# Fitting a nanobody to a CdiA tRNA nuclease domain

The target is a bacterial tRNA nuclease CdiA C-terminal domain-containing protein, and the sequence shown may be only one domain of it.

Target sequence: MRKDMGMIADWWYEDQGSLLELHTGYRNNIKMYLPDFTILTNEGEYEFEETKGWFPPKDYTKIKLALEQYDNPITLIFANLTNCKSNRPQYNRAMRLKPHLETKGGRLILDAGKSIFKPIQFMFEY

Its site spans strands, helices and loops. The strands offer aromatic and aliphatic side chains, including Trp12, Leu20, Leu40, Tyr46 and Phe48, alongside His23 and Glu45. Helical Gln69 leads into a loop bearing Tyr70, Asp71 and Asn72.

The binder is a 114-residue nanobody (VHH) with three binding loops, CDR1, CDR2 and CDR3.

Starting design: DVQLQESGGGLVQAGGSLRLSCAASGSTYRPIAMGWWRQAPGKEREFVARITGRGTTVLADSVKGRFTISIDSAENTLALQMNRLKPEDTAVYYCFAFYRRSYWGQGTQVTVSS

Backbone model:
Amino acid sequence: MRKDMGMIADWWYEDQGSLLELHTGYRNNIKMYLPDFTILTNEGEYEFEETKGWFPPKDYTKIKLALEQYDNPITLIFANLTNCKSNRPQYNRAMRLKPHLETKGGRLILDAGKSIFKPIQFMFEY
Amino acid sequence: DVQLQESGGGLVQAGGSLRLSCAASGSTYRPIAMGWWRQAPGKEREFVARITGRGTTVLADSVKGRFTISIDSAENTLALQMNRLKPEDTAVYYCFAFYRRSYWGQGTQVTVSS
Repeated sequence: MRKDMGMIADWWYEDQGSLLELHTGYRNNIKMYLPDFTILTNEGEYEFEETKGWFPPKDYTKIKLALEQYDNPITLIFANLTNCKSNRPQYNRAMRLKPHLETKGGRLILDAGKSIFKPIQFMFEY
Repeated sequence: DVQLQESGGGLVQAGGSLRLSCAASGSTYRPIAMGWWRQAPGKEREFVARITGRGTTVLADSVKGRFTISIDSAENTLALQMNRLKPEDTAVYYCFAFYRRSYWGQGTQVTVSS
């Protein structure tokens, strides 16, 4: 959809070629992060989108490492993550990550089902 | 297709310095990252350093404070300044560039003698 409208040059779903190495800083231990979507912009830069239904601490750590070690924007996307009692730990983790996402040009989307912005994942919901 | 050409390796005494260079060609896109790995004889390949087009760096603990990585993103030219070299830095140093897949140079030998 966005590619067809000229907004991006290309995109890929779970592109194994975009498997990011994340160095943990101890004895060269390496974690791997595969973004859900890889986007090539019209300006020739890569961007990533990550969709979540559940956001545990290990996923927070992984995305924060990716933001620390790469320049590429990462947009973190939830269909509907609200600040209610049952969601509060995940909501607070997402909100802690928000400034790090924005520093690299990405976004936090908490309600993609209601948003006028349509991430790649939701471009085909109709 | 991306092509990488390394230069600057050689023989140096412990405590000395070398500067490795890597020229990249064959793509108009900005790489996700560029960097260096090394492999000593009989050992597994070891991460050395990585840099992004806008200057975000990661260095292995074993080289922090001694090695400096830099890139000219307009020319896609990568450099590794290696100071205070030790015999354990002896290895073949491989340049890499990441454009949704890794592209590798053929390697340049660095030998640090006592």

Residues are numbered sequentially along each chain, not by an antibody scheme. All structures and binding effects here are computational predictions, not measurements. Each variant is built on and compared with the parent, the best design so far. Mutations are always in the binder and come in pairs, so neither can take sole credit or blame.

## CDR1 and the neighbouring loops

Problem: What does p.Tyr29Phe + p.Arg50Phe do in CDR1 and CDR2?

Solution: It is predicted to impair binding, and no reliable pose emerges. In the parent, Tyr29 rests on target Leu40, while Arg50 packs against target Tyr70 and hydrogen-bonds to His23, Gln69, Tyr70 and the Glu21 backbone. A phenyl ring cannot make those bonds, which may explain the loss.

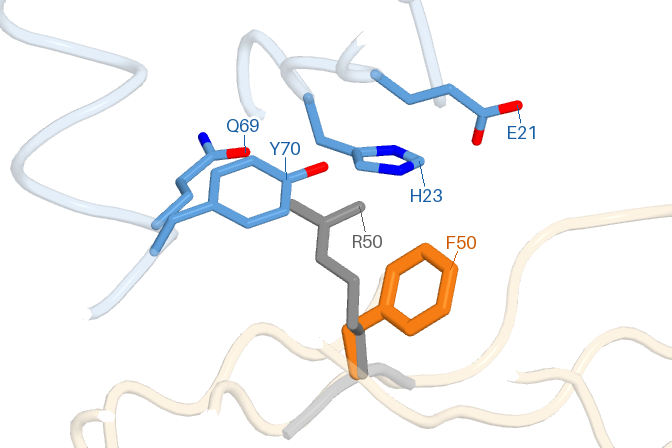
p.Arg50Phe laid onto the parent's pose near target Glu21, His23, Gln69 and Tyr70, with the old side chain gray, the new one orange and target residues blue. Throughout, dashed lines are the polar contacts of just the one model drawn; only those that persist from model to model count as bonds in the text.

Problem: How does p.Ile32Met + p.Arg100Lys, in CDR1 and CDR3, fare?

Solution: The predicted effect is strongly negative. The parent's Ile32 lies against target Tyr46 and Tyr70, and its Arg100 against Trp12 and Tyr46, with a salt bridge to Asp15. Both mutations preserve the general chemistry, so shape may matter, but the variant's placement is too uncertain to tell.

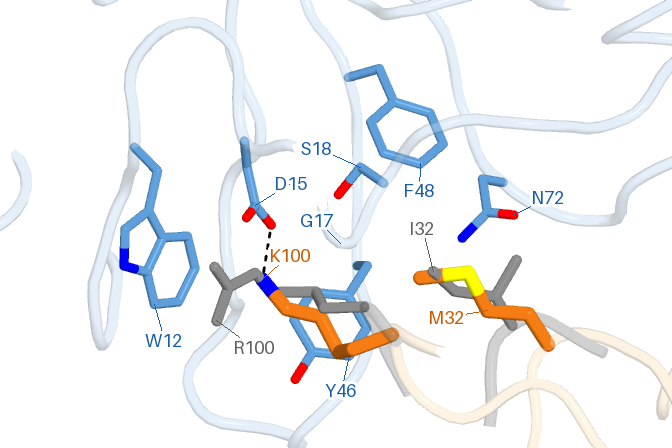
p.Ile32Met + p.Arg100Lys among target Trp12, Asp15, Tyr46 and Phe48.

Problem: What follows from p.Arg30Lys + p.Tyr99Asn, in the same loops?

Solution: This pair is predicted to be deleterious. Binder Arg30 forms a salt bridge with target Glu45 and a backbone-to-backbone hydrogen bond with Gly44, while Tyr99 only grazes target Tyr46. Lysine keeps the charge, yet the complex cannot be modelled with confidence, and the contacts do not show why.

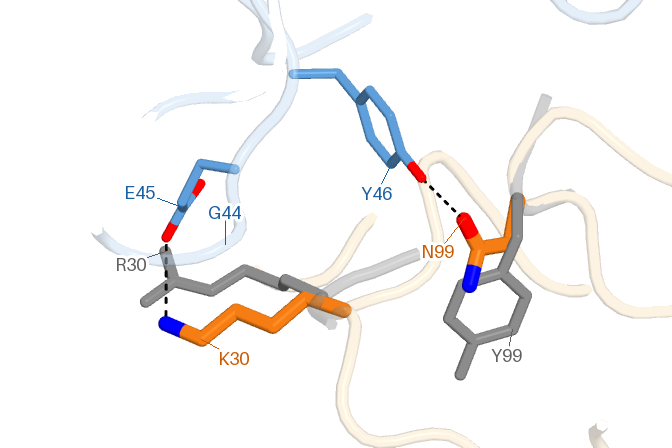
p.Arg30Lys + p.Tyr99Asn beside target Gly44, Glu45 and Tyr46.

Problem: Does p.Tyr29Phe + p.Arg100Ser help or hurt?

Solution: It is predicted to diminish binding sharply, leaving no trustworthy pose. Phe29 lacks only the hydroxyl of the tyrosine beside target Leu40. Ser100 is the greater change, and is perhaps too small and polar to cover target Trp12 and Tyr46.

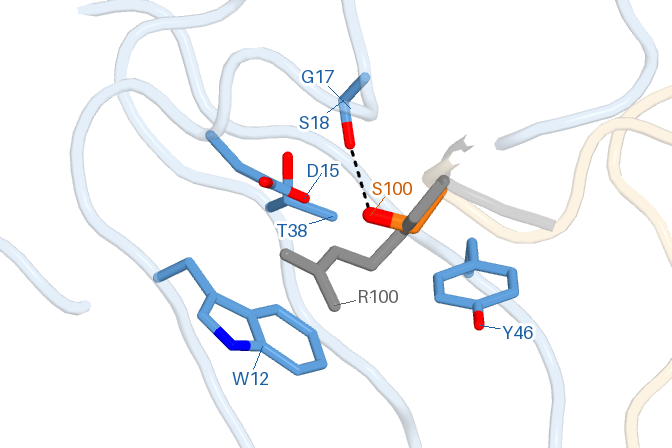
p.Arg100Ser near target Trp12, Asp15 and Tyr46.

Problem: What comes of p.Arg30Gly + p.Phe98Tyr?

Solution: The pair is predicted to be very harmful, and the pose becomes uncertain. Glycine removes the side chain that lay along target Glu45 and may loosen CDR1. In CDR3, Phe98 nestles against target Gly17, Ser18 and Leu20, where an added hydroxyl might not fit.

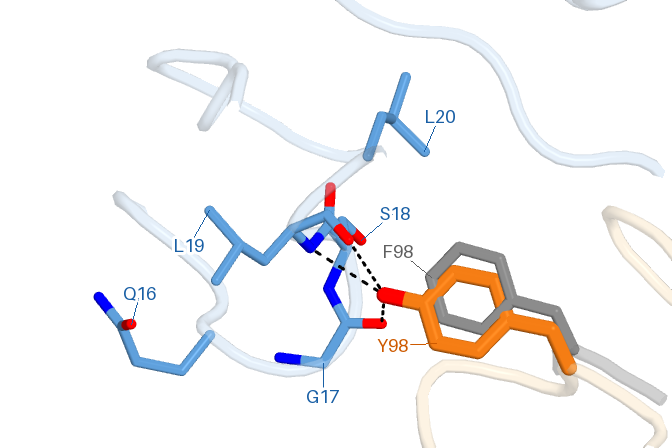
p.Phe98Tyr near target Gly17, Ser18 and Leu20.

Problem: How do the aliphatic side chains of p.Thr52Leu + p.Arg100Ile perform?

Solution: They are predicted to impair binding severely, with no dependable placement. In CDR2, Thr52 packs on target Tyr70 and Asp71 and hydrogen-bonds to the latter, so leucine adds bulk while removing a hydroxyl. Ile100 could in principle cover the target's aromatic rings, and its share of the loss is unclear.

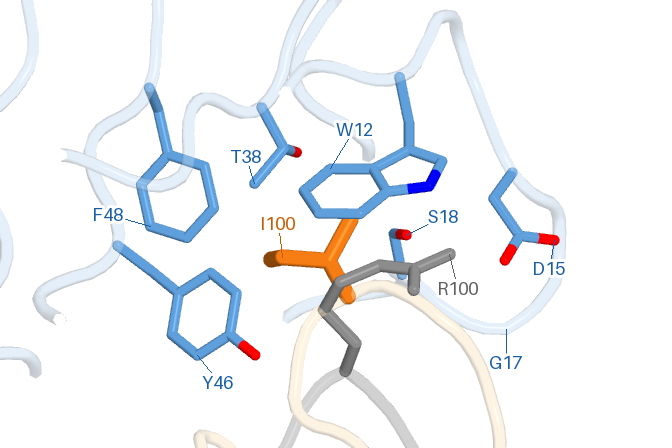
p.Arg100Ile near target Trp12, Asp15, Tyr46 and Phe48.

## CDR2 and the target's Gln69 to Asp71 stretch

Problem: What is the effect of p.Arg30Thr + p.Arg54Ser, in CDR1 and CDR2?

Solution: The predicted effect is heavily negative, and the binder finds no convincing position. Both arginines form salt bridges with target Glu45, and Arg54 also lies against Asp71, hydrogen-bonding to it through its backbone. Removing both charges at once probably leaves this acidic patch poorly matched.

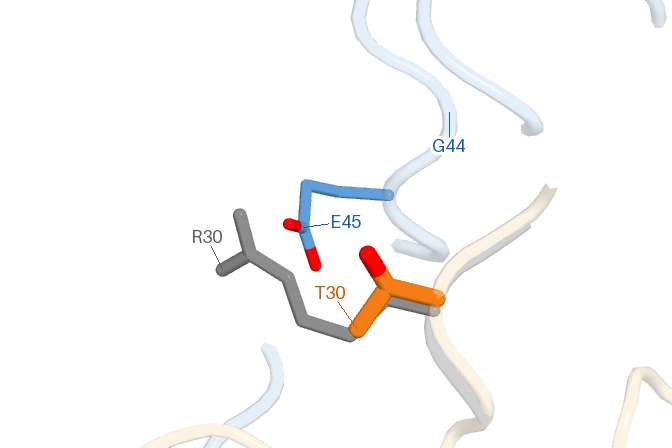
p.Arg30Thr beside target Gly44 and Glu45.

Problem: What happens with the small polar residues of p.Arg50Ser + p.Tyr99Thr?

Solution: They are predicted to be highly deleterious, and the pose is unresolved. Serine can hydrogen-bond but probably cannot span target Glu21, His23, Gln69 and Tyr70 as Arg50 does. Thr99 replaces a ring that hardly meets the target.

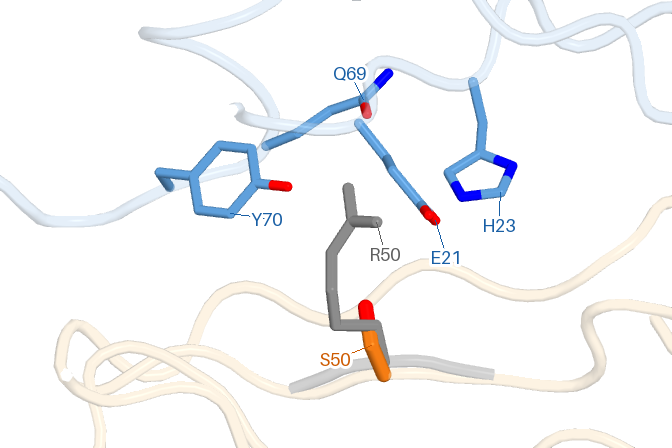
p.Arg50Ser laid onto the parent's pose near target Glu21, His23, Gln69 and Tyr70.

Problem: How does CDR2 take p.Thr52Lys + p.Val58Asn?

Solution: The pair is predicted to diminish binding greatly, giving no credible pose. Lys52 might seem to suit target Asp71, but may be too long for the space threonine fills. Asn58 puts a polar amide where valine packs on target His23 and Gln69.

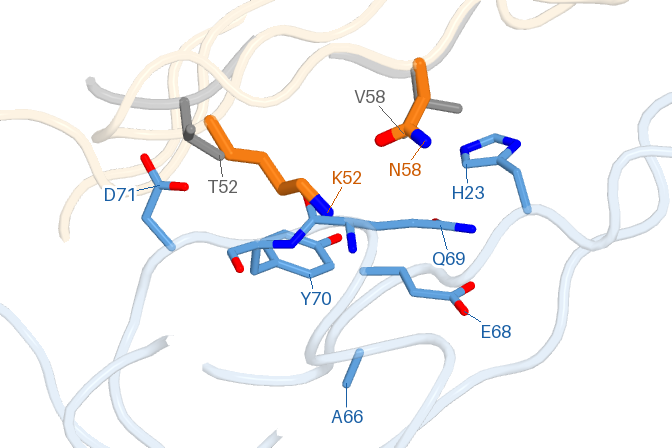
p.Thr52Lys + p.Val58Asn laid onto the parent's pose near target His23, Gln69, Tyr70 and Asp71.

Problem: What does p.Tyr29Asn + p.Thr52Ser bring?

Solution: It is predicted to boost binding greatly and becomes the parent. Asn29 packs on target Gly44 rather than Leu40. Ser52 stays against target Tyr70 and Asp71, but now hydrogen-bonds to the Gln69 backbone instead of Asp71. The backbones of binder Gly55 and Thr56 gain hydrogen bonds to Asp71, and binder Ile32 reaches target Phe48. Losing a methyl group may let CDR2 settle closer.

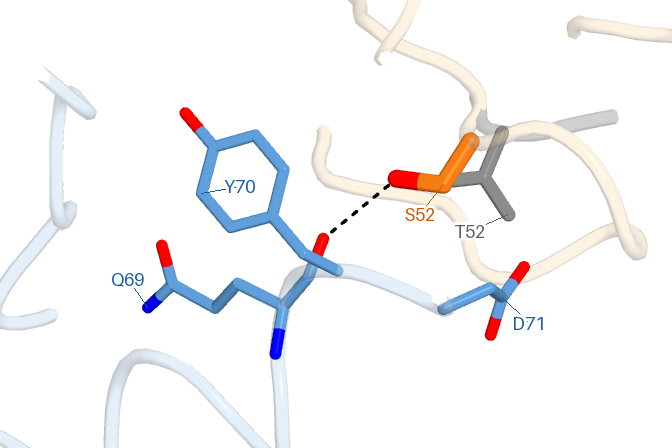
p.Thr52Ser beside target Gln69, Tyr70 and Asp71.

Problem: Where does p.Ser52Phe + p.Thr56Val lead?

Solution: Its predicted effect is strongly negative, with the pose left in doubt. Both CDR2 hydroxyls disappear: that of Ser52, bonded to the target's Gln69 backbone, and that of Thr56, bonded to Asp71. Phenylalanine may also crowd the loop.

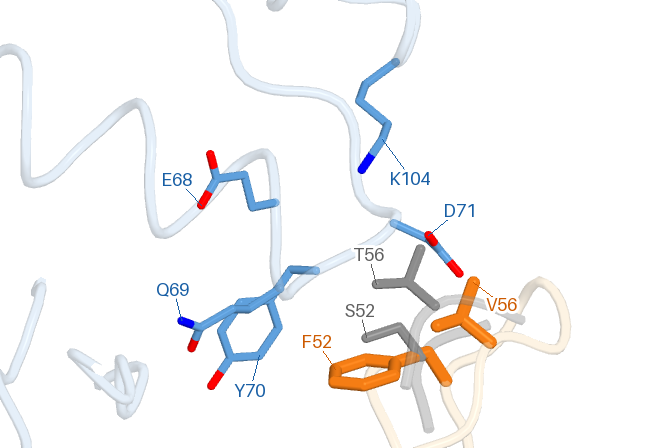
p.Ser52Phe + p.Thr56Val near target Gln69, Tyr70 and Asp71.

Problem: How do the rings of p.Ile32Tyr + p.Arg54Phe fare?

Solution: They are predicted to be very harmful, and no reliable complex forms in the model. Ile32 already sits among target Tyr46, Phe48 and Tyr70, where tyrosine may be too large. Phe54 offers no charge to target Glu45 or Asp71.

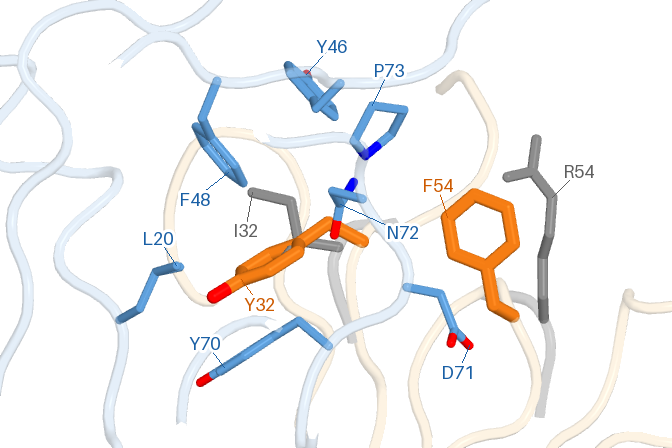
p.Ile32Tyr + p.Arg54Phe laid onto the parent's pose near target Tyr46, Phe48, Tyr70 and Asp71.

Problem: What does p.Arg30Leu + p.Thr56Leu do?

Solution: It is predicted to impair binding substantially. Leu30 keeps the backbone bond to target Gly44 and the packing on Glu45, without the salt bridge. Leu56 touches target Gln69, Tyr70 and Asp71 but loses threonine's hydrogen bonds to Asp71. The pose shifts and binder Ser52 loses its contacts, suggesting that nonpolar packing cannot replace CDR2's polar network.

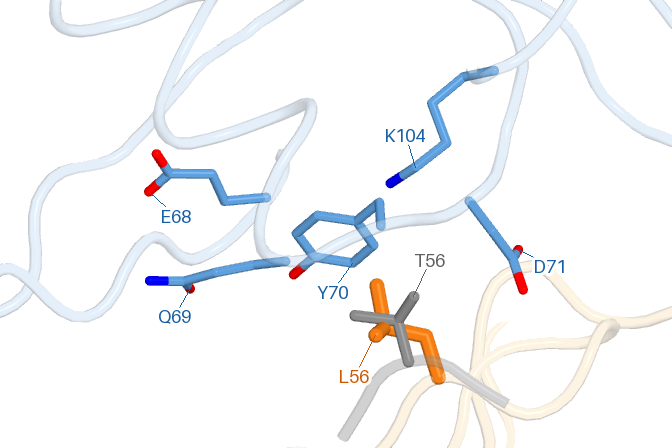
p.Thr56Leu near target Gln69, Tyr70 and Asp71.

## CDR3 and the other loops

Problem: What results from p.Gly53Ser + p.Arg101Pro, in CDR2 and CDR3?

Solution: The pair is predicted to be beneficial and is carried forward as the parent. Ser53 only brushes target Asp71 and Asn72, and Pro101, like the arginine, skims Gly17. Elsewhere, binder Ile32 reaches target Asn72, framework Trp37 meets target Ile30, and binder Phe98 trades Gly17 for Tyr70. Both mutations restrict backbone motion, so the gain may come from loop shape.

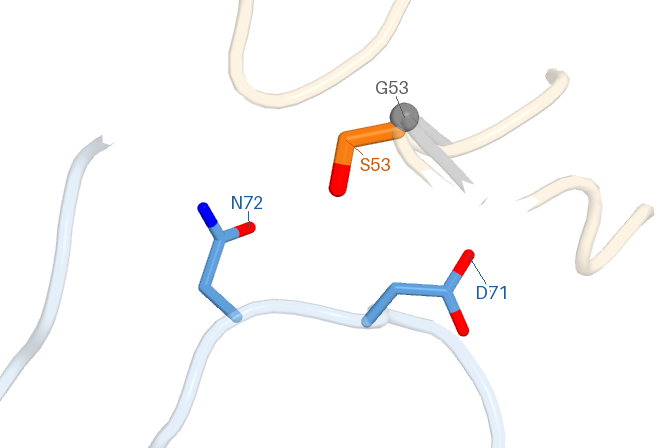
p.Gly53Ser beside target Asp71 and Asn72.

Problem: How does p.Arg54Tyr + p.Arg100Asp compare with this parent?

Solution: It is predicted to be severely deleterious, and its placement is unreliable. Tyr54 removes a positive charge beside target Asp71. Asp100 brings a negative one near target Asp15 and the rings of Trp12 and Tyr46, plausibly causing repulsion.

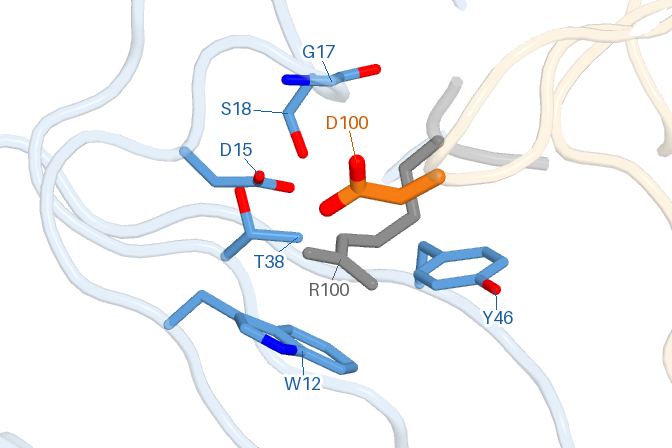
p.Arg100Asp laid onto the parent's pose near target Trp12, Asp15 and Tyr46.

Problem: What about p.Arg50Leu + p.Arg54Thr in CDR2?

Solution: This variant is predicted to diminish binding steeply and lacks a settled pose. Leucine cannot reproduce Arg50's hydrogen bonds, and Thr54 offers target Asp71 less length and no charge. Either loss could be responsible.

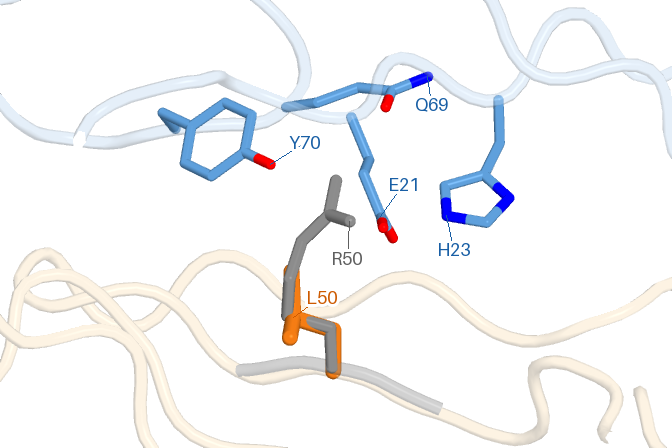
p.Arg50Leu laid onto the parent's pose near target Glu21, His23, Gln69 and Tyr70.

Problem: What effect has p.Arg30Tyr + p.Val58Ile?

Solution: It is predicted to be roughly neutral, so the parent stays. Tyr30 retains the backbone bond to target Gly44 and the packing on Glu45, and Ile58 still covers target His23 and Gln69. The salt bridge goes, as do binder Trp37's contact with target Ile30 and Arg50's bond to Gln69. Charge at position 30 therefore seems dispensable here.

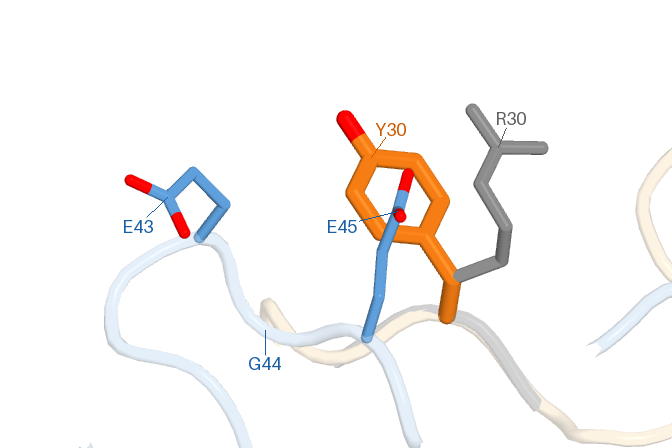
p.Arg30Tyr beside target Glu43, Gly44 and Glu45.

Problem: How does p.Arg50Pro + p.Tyr99Trp turn out?

Solution: It is predicted to be highly harmful, with no pose that can be trusted. Proline removes Arg50's hydrogen-bonding side chain and may distort the backbone. In this parent, Tyr99's backbone bonds to target Tyr46, an arrangement that bulkier tryptophan might disturb.

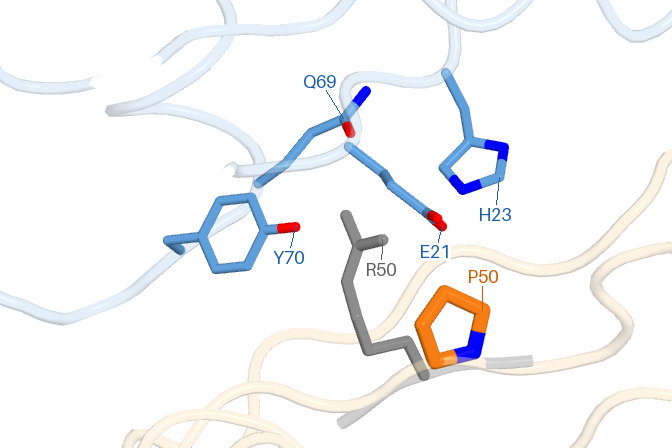
p.Arg50Pro laid onto the parent's pose near target Glu21, His23, Gln69 and Tyr70.

Problem: What does p.Arg100Val + p.Ser102Arg do in CDR3?

Solution: It is predicted to improve binding and becomes the parent. Val100 gives up the salt bridge to target Asp15 but still packs on Trp12, Gly17 and Tyr46. Its backbone now bonds to Tyr46, while binder Tyr99 switches from bonding to packing there. Arg102 reaches the backbone of target Leu19 with a hydrogen bond, where serine had no lasting contact. The contacts do not explain the contrast with Ile100, which had a different parent and partner mutation.

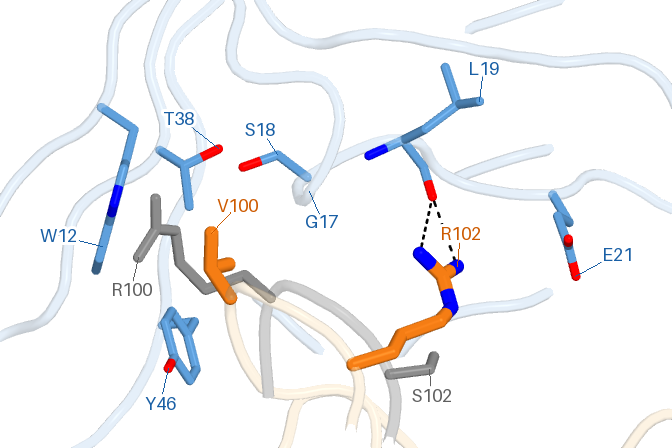
p.Arg100Val + p.Ser102Arg near target Trp12, Gly17, Leu19 and Tyr46.

## The whole interface

The best design carries p.Tyr29Asn + p.Thr52Ser + p.Gly53Ser + p.Arg100Val + p.Arg101Pro + p.Ser102Arg. It is predicted to bind far better than the start, and its interface is modelled with confidence.

Final design: DVQLQESGGGLVQAGGSLRLSCAASGSTNRPIAMGWWRQAPGKEREFVARISSRGTTVLADSVKGRFTISIDSAENTLALQMNRLKPEDTAVYYCFAFYVPRYWGQGTQVTVSS

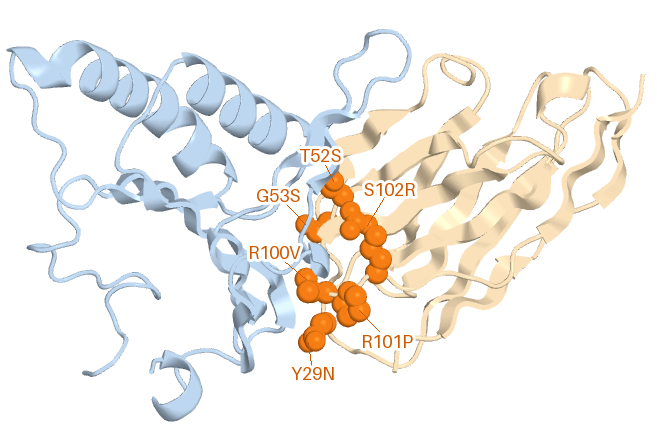
The whole final complex, with the target pale blue, the binder pale orange and side chains that differ from the start as orange spheres.

The predictions favor a polar CDR2 against target Gln69, Tyr70 and Asp71. That means Arg50 for its reach and hydrogen bonds, a small serine at 52, Arg54 near Glu45 and Asp71, and a hydroxyl at 56. Position 58 accepts valine or isoleucine over target His23 and Gln69.

In CDR1, they favor asparagine at 29, a backbone bond from position 30 to target Gly44 with arginine or tyrosine lying on Glu45, and Ile32 among the target's aromatic rings. In CDR3, they favor Phe98 on target Leu20, and Val100 on Trp12 and Tyr46 together with Arg102 reaching the Leu19 backbone. Ser53 and Pro101 are favored as a pair, perhaps for shaping their loops.

Although paired mutations leave individual blame uncertain, the predictions argue against replacing Arg50 or Arg54, adding bulk at 32 or 52, making 56 nonpolar, or placing an acid at 100.